User: The target is a bacterial HicB family protein: MLKYKGYSGYVIYDDEARIFHGEVAGLKAVITFQGTTVDEIEHAFKESIDDYLDWCKERGVDPEKAYSGRFSLRMPSDLYVKIAAQAAQNGMSINSYIVNKLNTL

The starting nanobody, numbered sequentially along its chain: QVQLVESGGGLVQVGGSLRLSCVVSGSIGSIKMIGWYRQAPGKRREMVADITSSDTIIYAGSVKGRFTISRDNAKKTSYLQMNNVKPEDTGVYYCRLASDDVYWGQGTQVTVSS

The predicted pose of the binder on its target:
Amino acid sequence: MLKYKGYSGYVIYDDEARIFHGEVAGLKAVITFQGTTVDEIEHAFKESIDDYLDWCKERGVDPEKAYSGRFSLRMPSDLYVKIAAQAAQNGMSINSYIVNKLNTL
Amino acid sequence: QVQLVESGGGLVQVGGSLRLSCVVSGSIGSIKMIGWYRQAPGKRREMVADITSSDTIIYAGSVKGRFTISRDNAKKTSYLQMNNVKPEDTGVYYCRLASDDVYWGQGTQVTVSS
């Protein structure tokens, strides 16, 4: 994950176009950038964030802050019971167990 | 004077596609960004997509993966490719250019029908 001014970005290589595509993570707005080399994509990320901040200023709006990673999750009660049991078996909190499973994506 | 003329609006079926164009003419300073905004009946005008002079592209989250903005600097034209359109995409689409001032087009109507 690329990091700049409190924002994060991820990059995917497009082997057909032979280009790196990037997107800023954790915002409602979708901010994209691209480059053909590692140096170019890293520069494009920083430039996209600076452009985003200027774009916000020009529009007279406050920039979005990246998601804190906190949200409310509603799930079926039988799934909750299963997850709670598995977390206990592994010596983990329910939160840690869920996060551990999602990290395999 | 700076003029922005939109074209390509019209009626489109849900799930269909439409391509909007915005041609910029007149004496323009350095363009900082050009983009598309829309206004549904009874709603505030909202940003859809913007592209900066550094080719940073910003989309509203509601159009992620469905709309694509591009530009042709030689033709002084911005394009909005609208794919997989939904009823909530209905509205008047305005081209907006930011340079030394902010300029708007007169708008082109897009109506999504089922």

Expert: Everything said here about structure and binding comes from computational prediction, not measurement.

User: How would you classify the effect of T52N with R96K on affinity?

Expert: Strongly detrimental, by prediction. The binder's Thr52 in CDR2 hydrogen-bonds to the target's Asp51, and its Arg96 in CDR3 forms a salt bridge with the target's Glu58. The variant has no reliable docked structure, and neither mutation can be blamed individually.

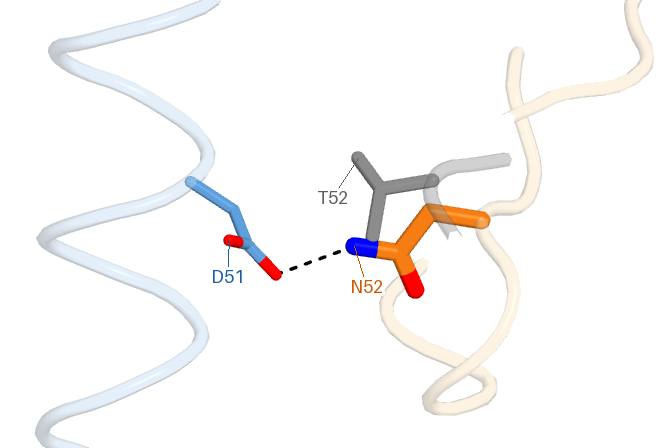
T52N beside the target's Asp51, with the old side chain gray, the new one orange and target residues blue. The close-ups each come from a single predicted structure, whose polar contacts are dashed; a bond that most other predictions lack is treated as absent in the text.

User: Would Y59G help or hurt the interaction?

Expert: It is predicted to help. This CDR2 position gives up tyrosine's packing on the target's Val30 but keeps their backbone hydrogen bond, so the ring seems dispensable and may crowd the site. Y59G enters the working design.

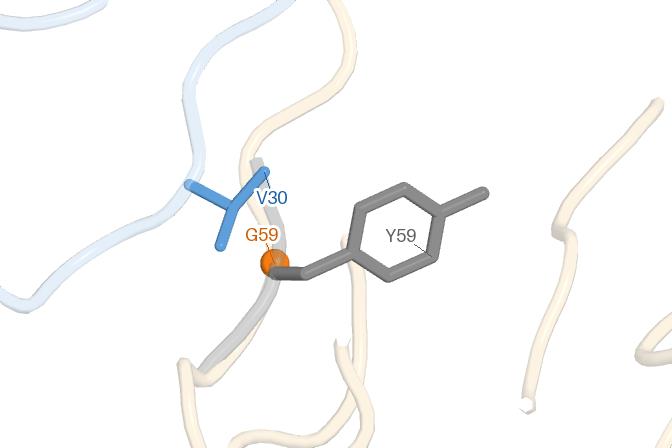
Y59G beside the target's Val30.

User: Is the binder improved by I57V with G59A?

Expert: It appears so in the predictions, and both carry forward. The positions keep their backbone hydrogen bonds to the target's Thr32 and Val30, respectively. Alanine may steady the backbone better than glycine, but the contacts neither explain the gain nor separate the mutations.

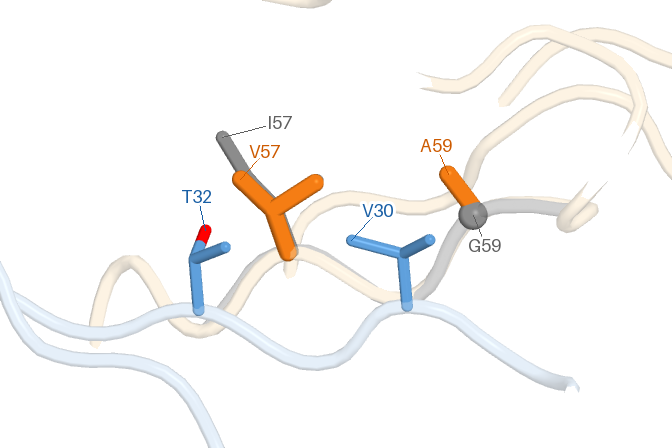
I57V and G59A with the target's Val30 and Thr32.

User: Before R96H goes on an order sheet, does it hurt binding?

Expert: No, it is predicted to be essentially neutral, and Arg96 stays. Histidine makes no lasting contact, losing the salt bridge to the target's Glu58 but also escaping the like charge of the target's Arg59. Those effects may cancel.

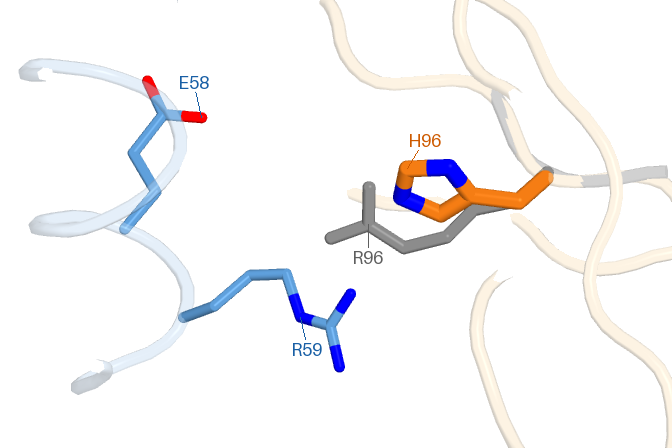
R96H near the target's Glu58 and Arg59.

User: Is the T56L variant a weaker or stronger partner?

Expert: Much weaker, by prediction. Thr56 in CDR2 nestles against the target's Ser48 and Asp51, hydrogen-bonding to the latter. Leucine is bulkier and lacks a hydroxyl, which may be why no dependable binding arrangement emerges.

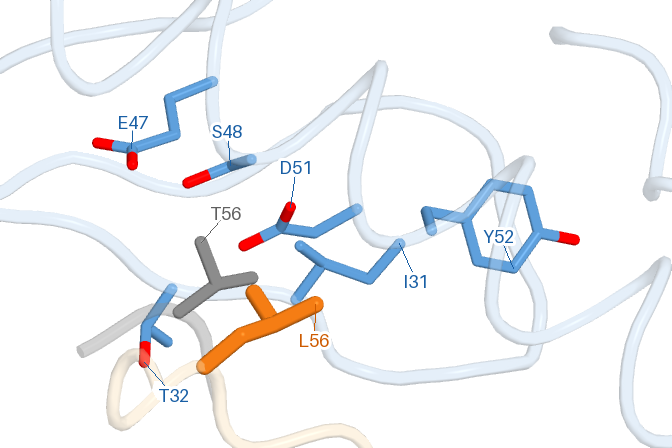
T56L among target residues including Ser48 and Asp51.

User: Does the T56V variant hold on more tightly?

Expert: No, its predicted grip loosens sharply. Valine mimics threonine's shape and still touches the target's Ser48 and Asp51, but the hydrogen bond disappears. That points to the hydroxyl as the important feature.

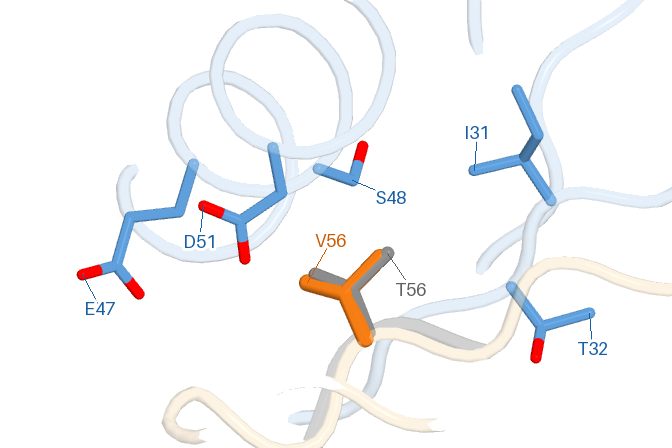
T56V among target residues including Ser48 and Asp51.

User: How would you classify I58V with V102K?

Expert: Strongly detrimental to predicted affinity. Ile58 in CDR2 rests against the target's Tyr52 and Trp55, whereas the shorter valine reaches only Trp55. In CDR3, Val102 only grazes the target's Glu58, while lysine forms a salt bridge with it. The lost packing may outweigh that bridge, though neither mutation is isolated.

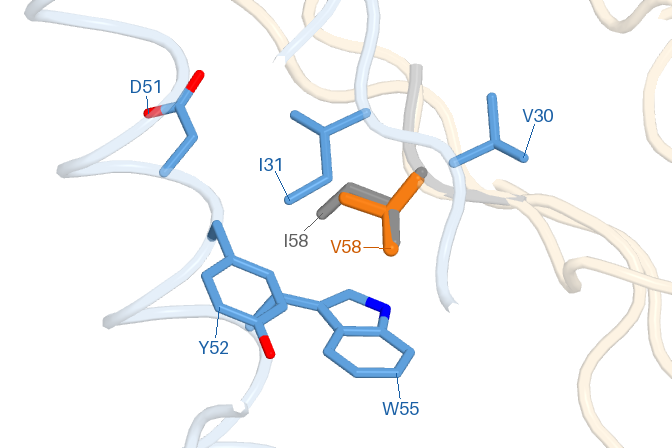
I58V among target residues including Tyr52 and Trp55.

User: Would V57I with I58Y help or hurt?

Expert: They are predicted to hurt badly, leaving no trustworthy complex. Earlier designs accommodate Ile57, so suspicion falls on the large tyrosine replacing Ile58 against the target's Tyr52 and Trp55, without proof.

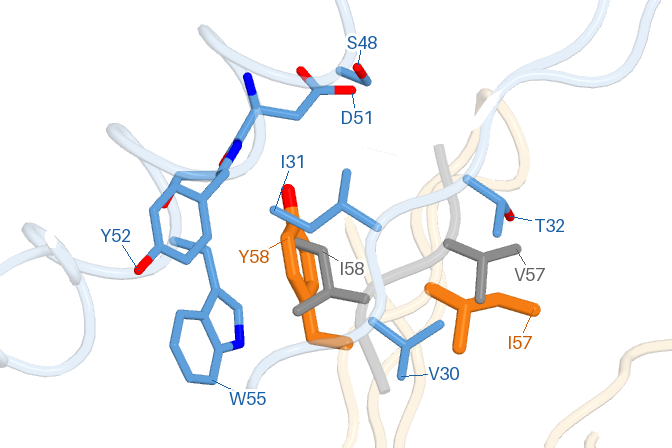
V57I and I58Y among target residues including Thr32, Tyr52 and Trp55.

User: Does I58F alone improve the binder?

Expert: It appears not; predicted binding worsens greatly. Phenylalanine keeps isoleucine's contacts and adds the target's Ile31 and Asp51, but the binder's Asp50 stops packing on the target's Trp55. The ring may disturb a snug fit despite touching more.

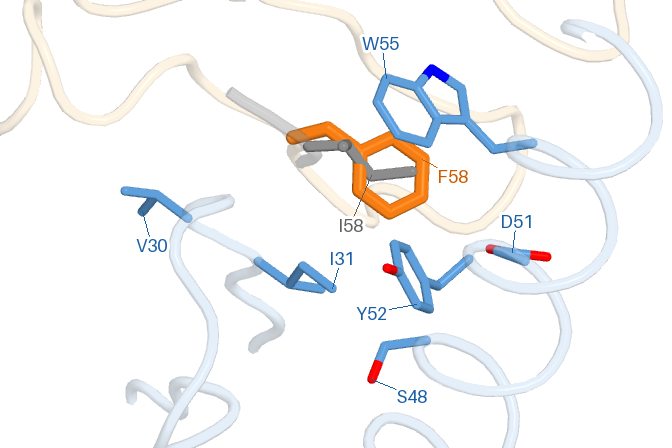
I58F among target residues including Ile31, Asp51, Tyr52 and Trp55.

User: Before anyone orders A98R, does it hurt binding?

Expert: No, it is predicted to help. Ala98 in CDR3 hardly reaches the target's Glu58. Arginine lies against that residue and forms a salt bridge with the target's Asp54, its long, positive side chain suiting this acidic stretch of helix. A98R joins the working design.

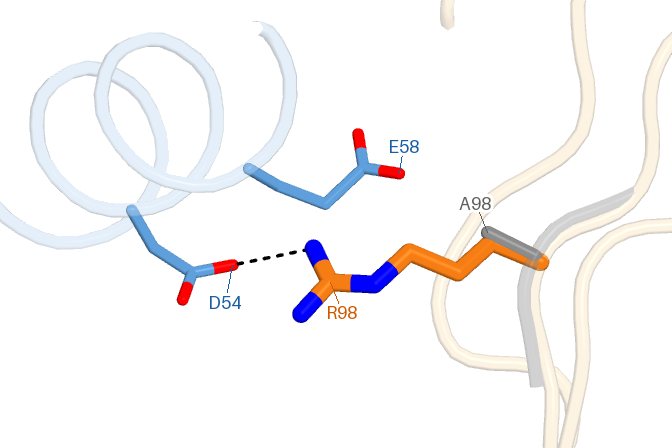
A98R with the target's Asp54 and Glu58.

User: Is the R96Y variant a weaker or stronger partner?

Expert: Far weaker, in the model. Tyrosine still touches the target's Arg59 but loses the salt bridge to its Glu58. Histidine loses that too without penalty, so the cause may be wider disturbance: the binder's Arg98 loses its bridge to the target's Asp54, and the binder's Tyr37 no longer packs on the target's Arg59.

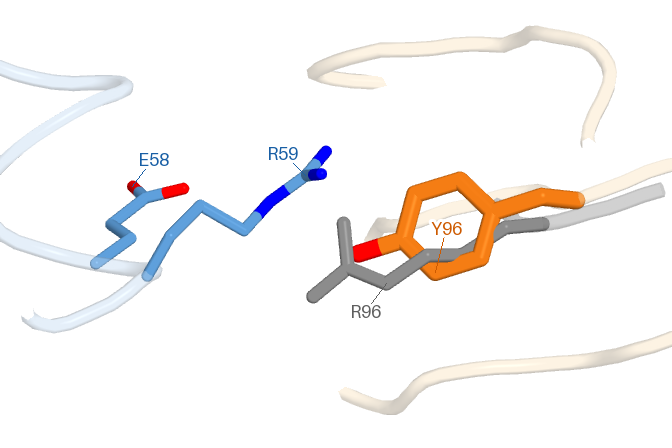
R96Y near the target's Glu58 and Arg59.

User: Does the A59V variant hold on more tightly?

Expert: No, its modelled grip is much looser. The backbone hydrogen bond to the target's Val30 survives, so local contacts don't explain the drop. Together with the gain from removing tyrosine, it suggests room for only a small side chain.

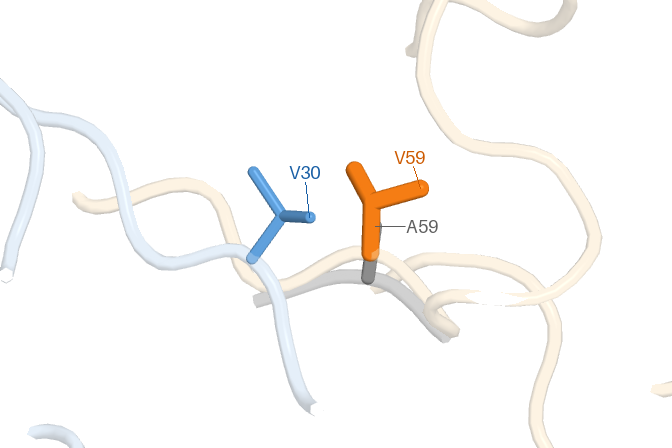
A59V beside the target's Val30.

User: How would you classify R98F?

Expert: Detrimental to predicted affinity. Phenylalanine still lies against the target's Glu58 but cannot form arginine's salt bridge with its Asp54, suggesting that bulk alone is not enough.

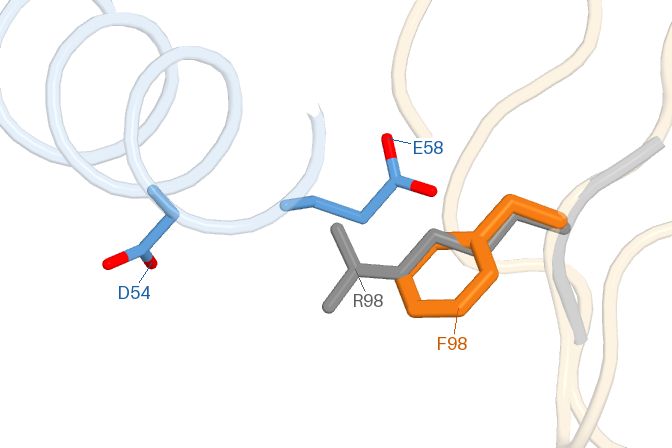
R98F with the target's Asp54 and Glu58.

User: Would V57P with R98K help or hurt?

Expert: They are expected to hurt severely. Proline touches the target's Thr32 but, lacking an amide hydrogen, loses valine's backbone hydrogen bond to it. Lysine keeps arginine's charge and its contact with the target's Glu58, yet misses the bridge to Asp54. Either loss could matter.

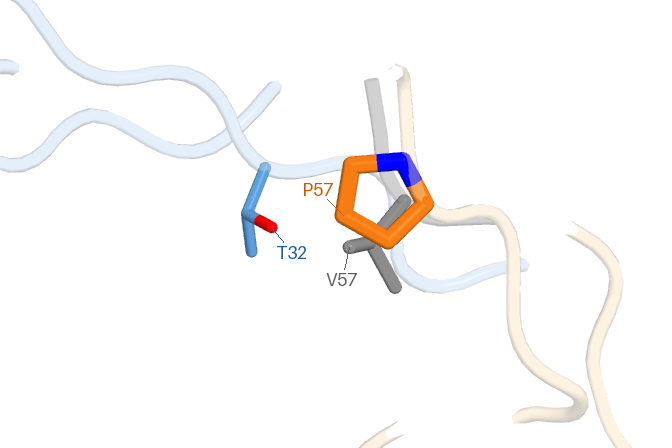
V57P beside the target's Thr32.

User: Is the binder improved by T56S with A59P?

Expert: It appears not; predicted binding is far worse, with no credible docking. Serine keeps a hydroxyl but lacks threonine's methyl beside the target's Ser48 and Asp51. Proline could disrupt alanine's backbone pairing with the target's Val30. Their effects cannot be separated.

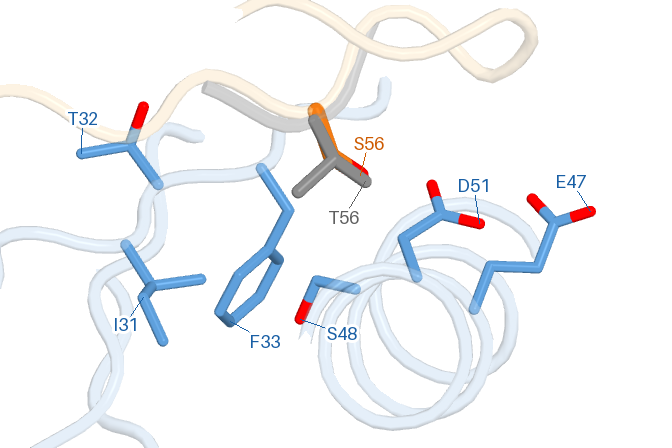
T56S near the target's Ser48 and Asp51, with the variant laid onto the earlier design's pose.

User: Before I58W with A59G goes on an order sheet, does it hurt binding?

Expert: Yes, predicted binding suffers greatly, and the nanobody docks differently. Tryptophan meets the target's Ile12 and His21 instead of Tyr52 and Trp55, while glycine loses the bond to the target's Val30. Gly59 works in an earlier design, so tryptophan's bulk is the likelier cause.

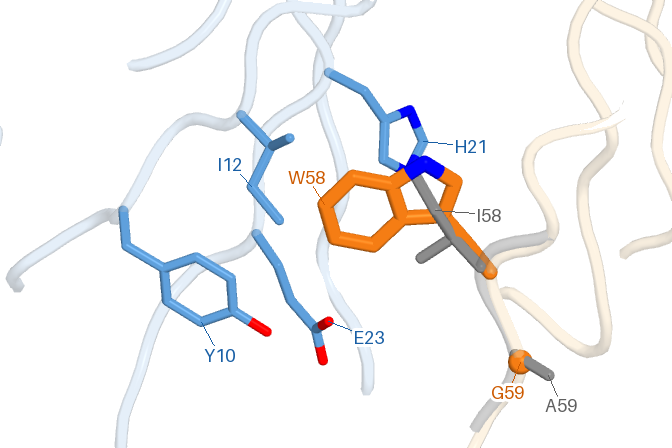
I58W and A59G with target residues including Ile12 and His21, with the old binder laid onto the new pose.

User: Which design comes out best overall?

Expert: The working design with I57V, Y59A and A98R, whose interface is confidently modelled and predicted to be far better than the starting one: QVQLVESGGGLVQVGGSLRLSCVVSGSIGSIKMIGWYRQAPGKRREMVADITSSDTVIAAGSVKGRFTISRDNAKKTSYLQMNNVKPEDTGVYYCRLRSDDVYWGQGTQVTVSS

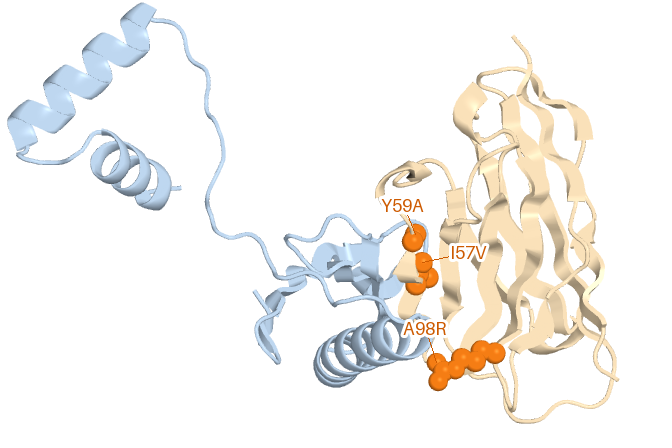
The final complex, with the target pale blue, the binder pale orange and side chains that differ from the start as orange spheres.

User: What does this target want from a binder?

Expert: The predictions favor a CDR2 whose backbone pairs with the target's strand at Val30 and Thr32, with valine at binder position 57 and a small residue such as alanine at 59. They favor threonine at 56, hydrogen-bonding to the target's Asp51 alongside the binder's Thr52, and isoleucine at 58 against the target's Tyr52 and Trp55. In CDR3, they favor arginine at 98 reaching the target's Asp54, while 96 accepts arginine or, in the design where it is tried, histidine.

Supporting contacts, never varied, come from the binder's Met33, Met47 and Asp50 around the target's Trp55, from its Tyr37 to the target's Arg59, and from its Lys64 to the target's Glu23.

In the binder, the predictions argue against losing the hydroxyl at 56, aromatic rings at 58, anything larger than alanine at 59, tyrosine at 96 and phenylalanine at 98. Prolines at 57 or 59 and valine at 58 also look risky, though each is seen only alongside another mutation.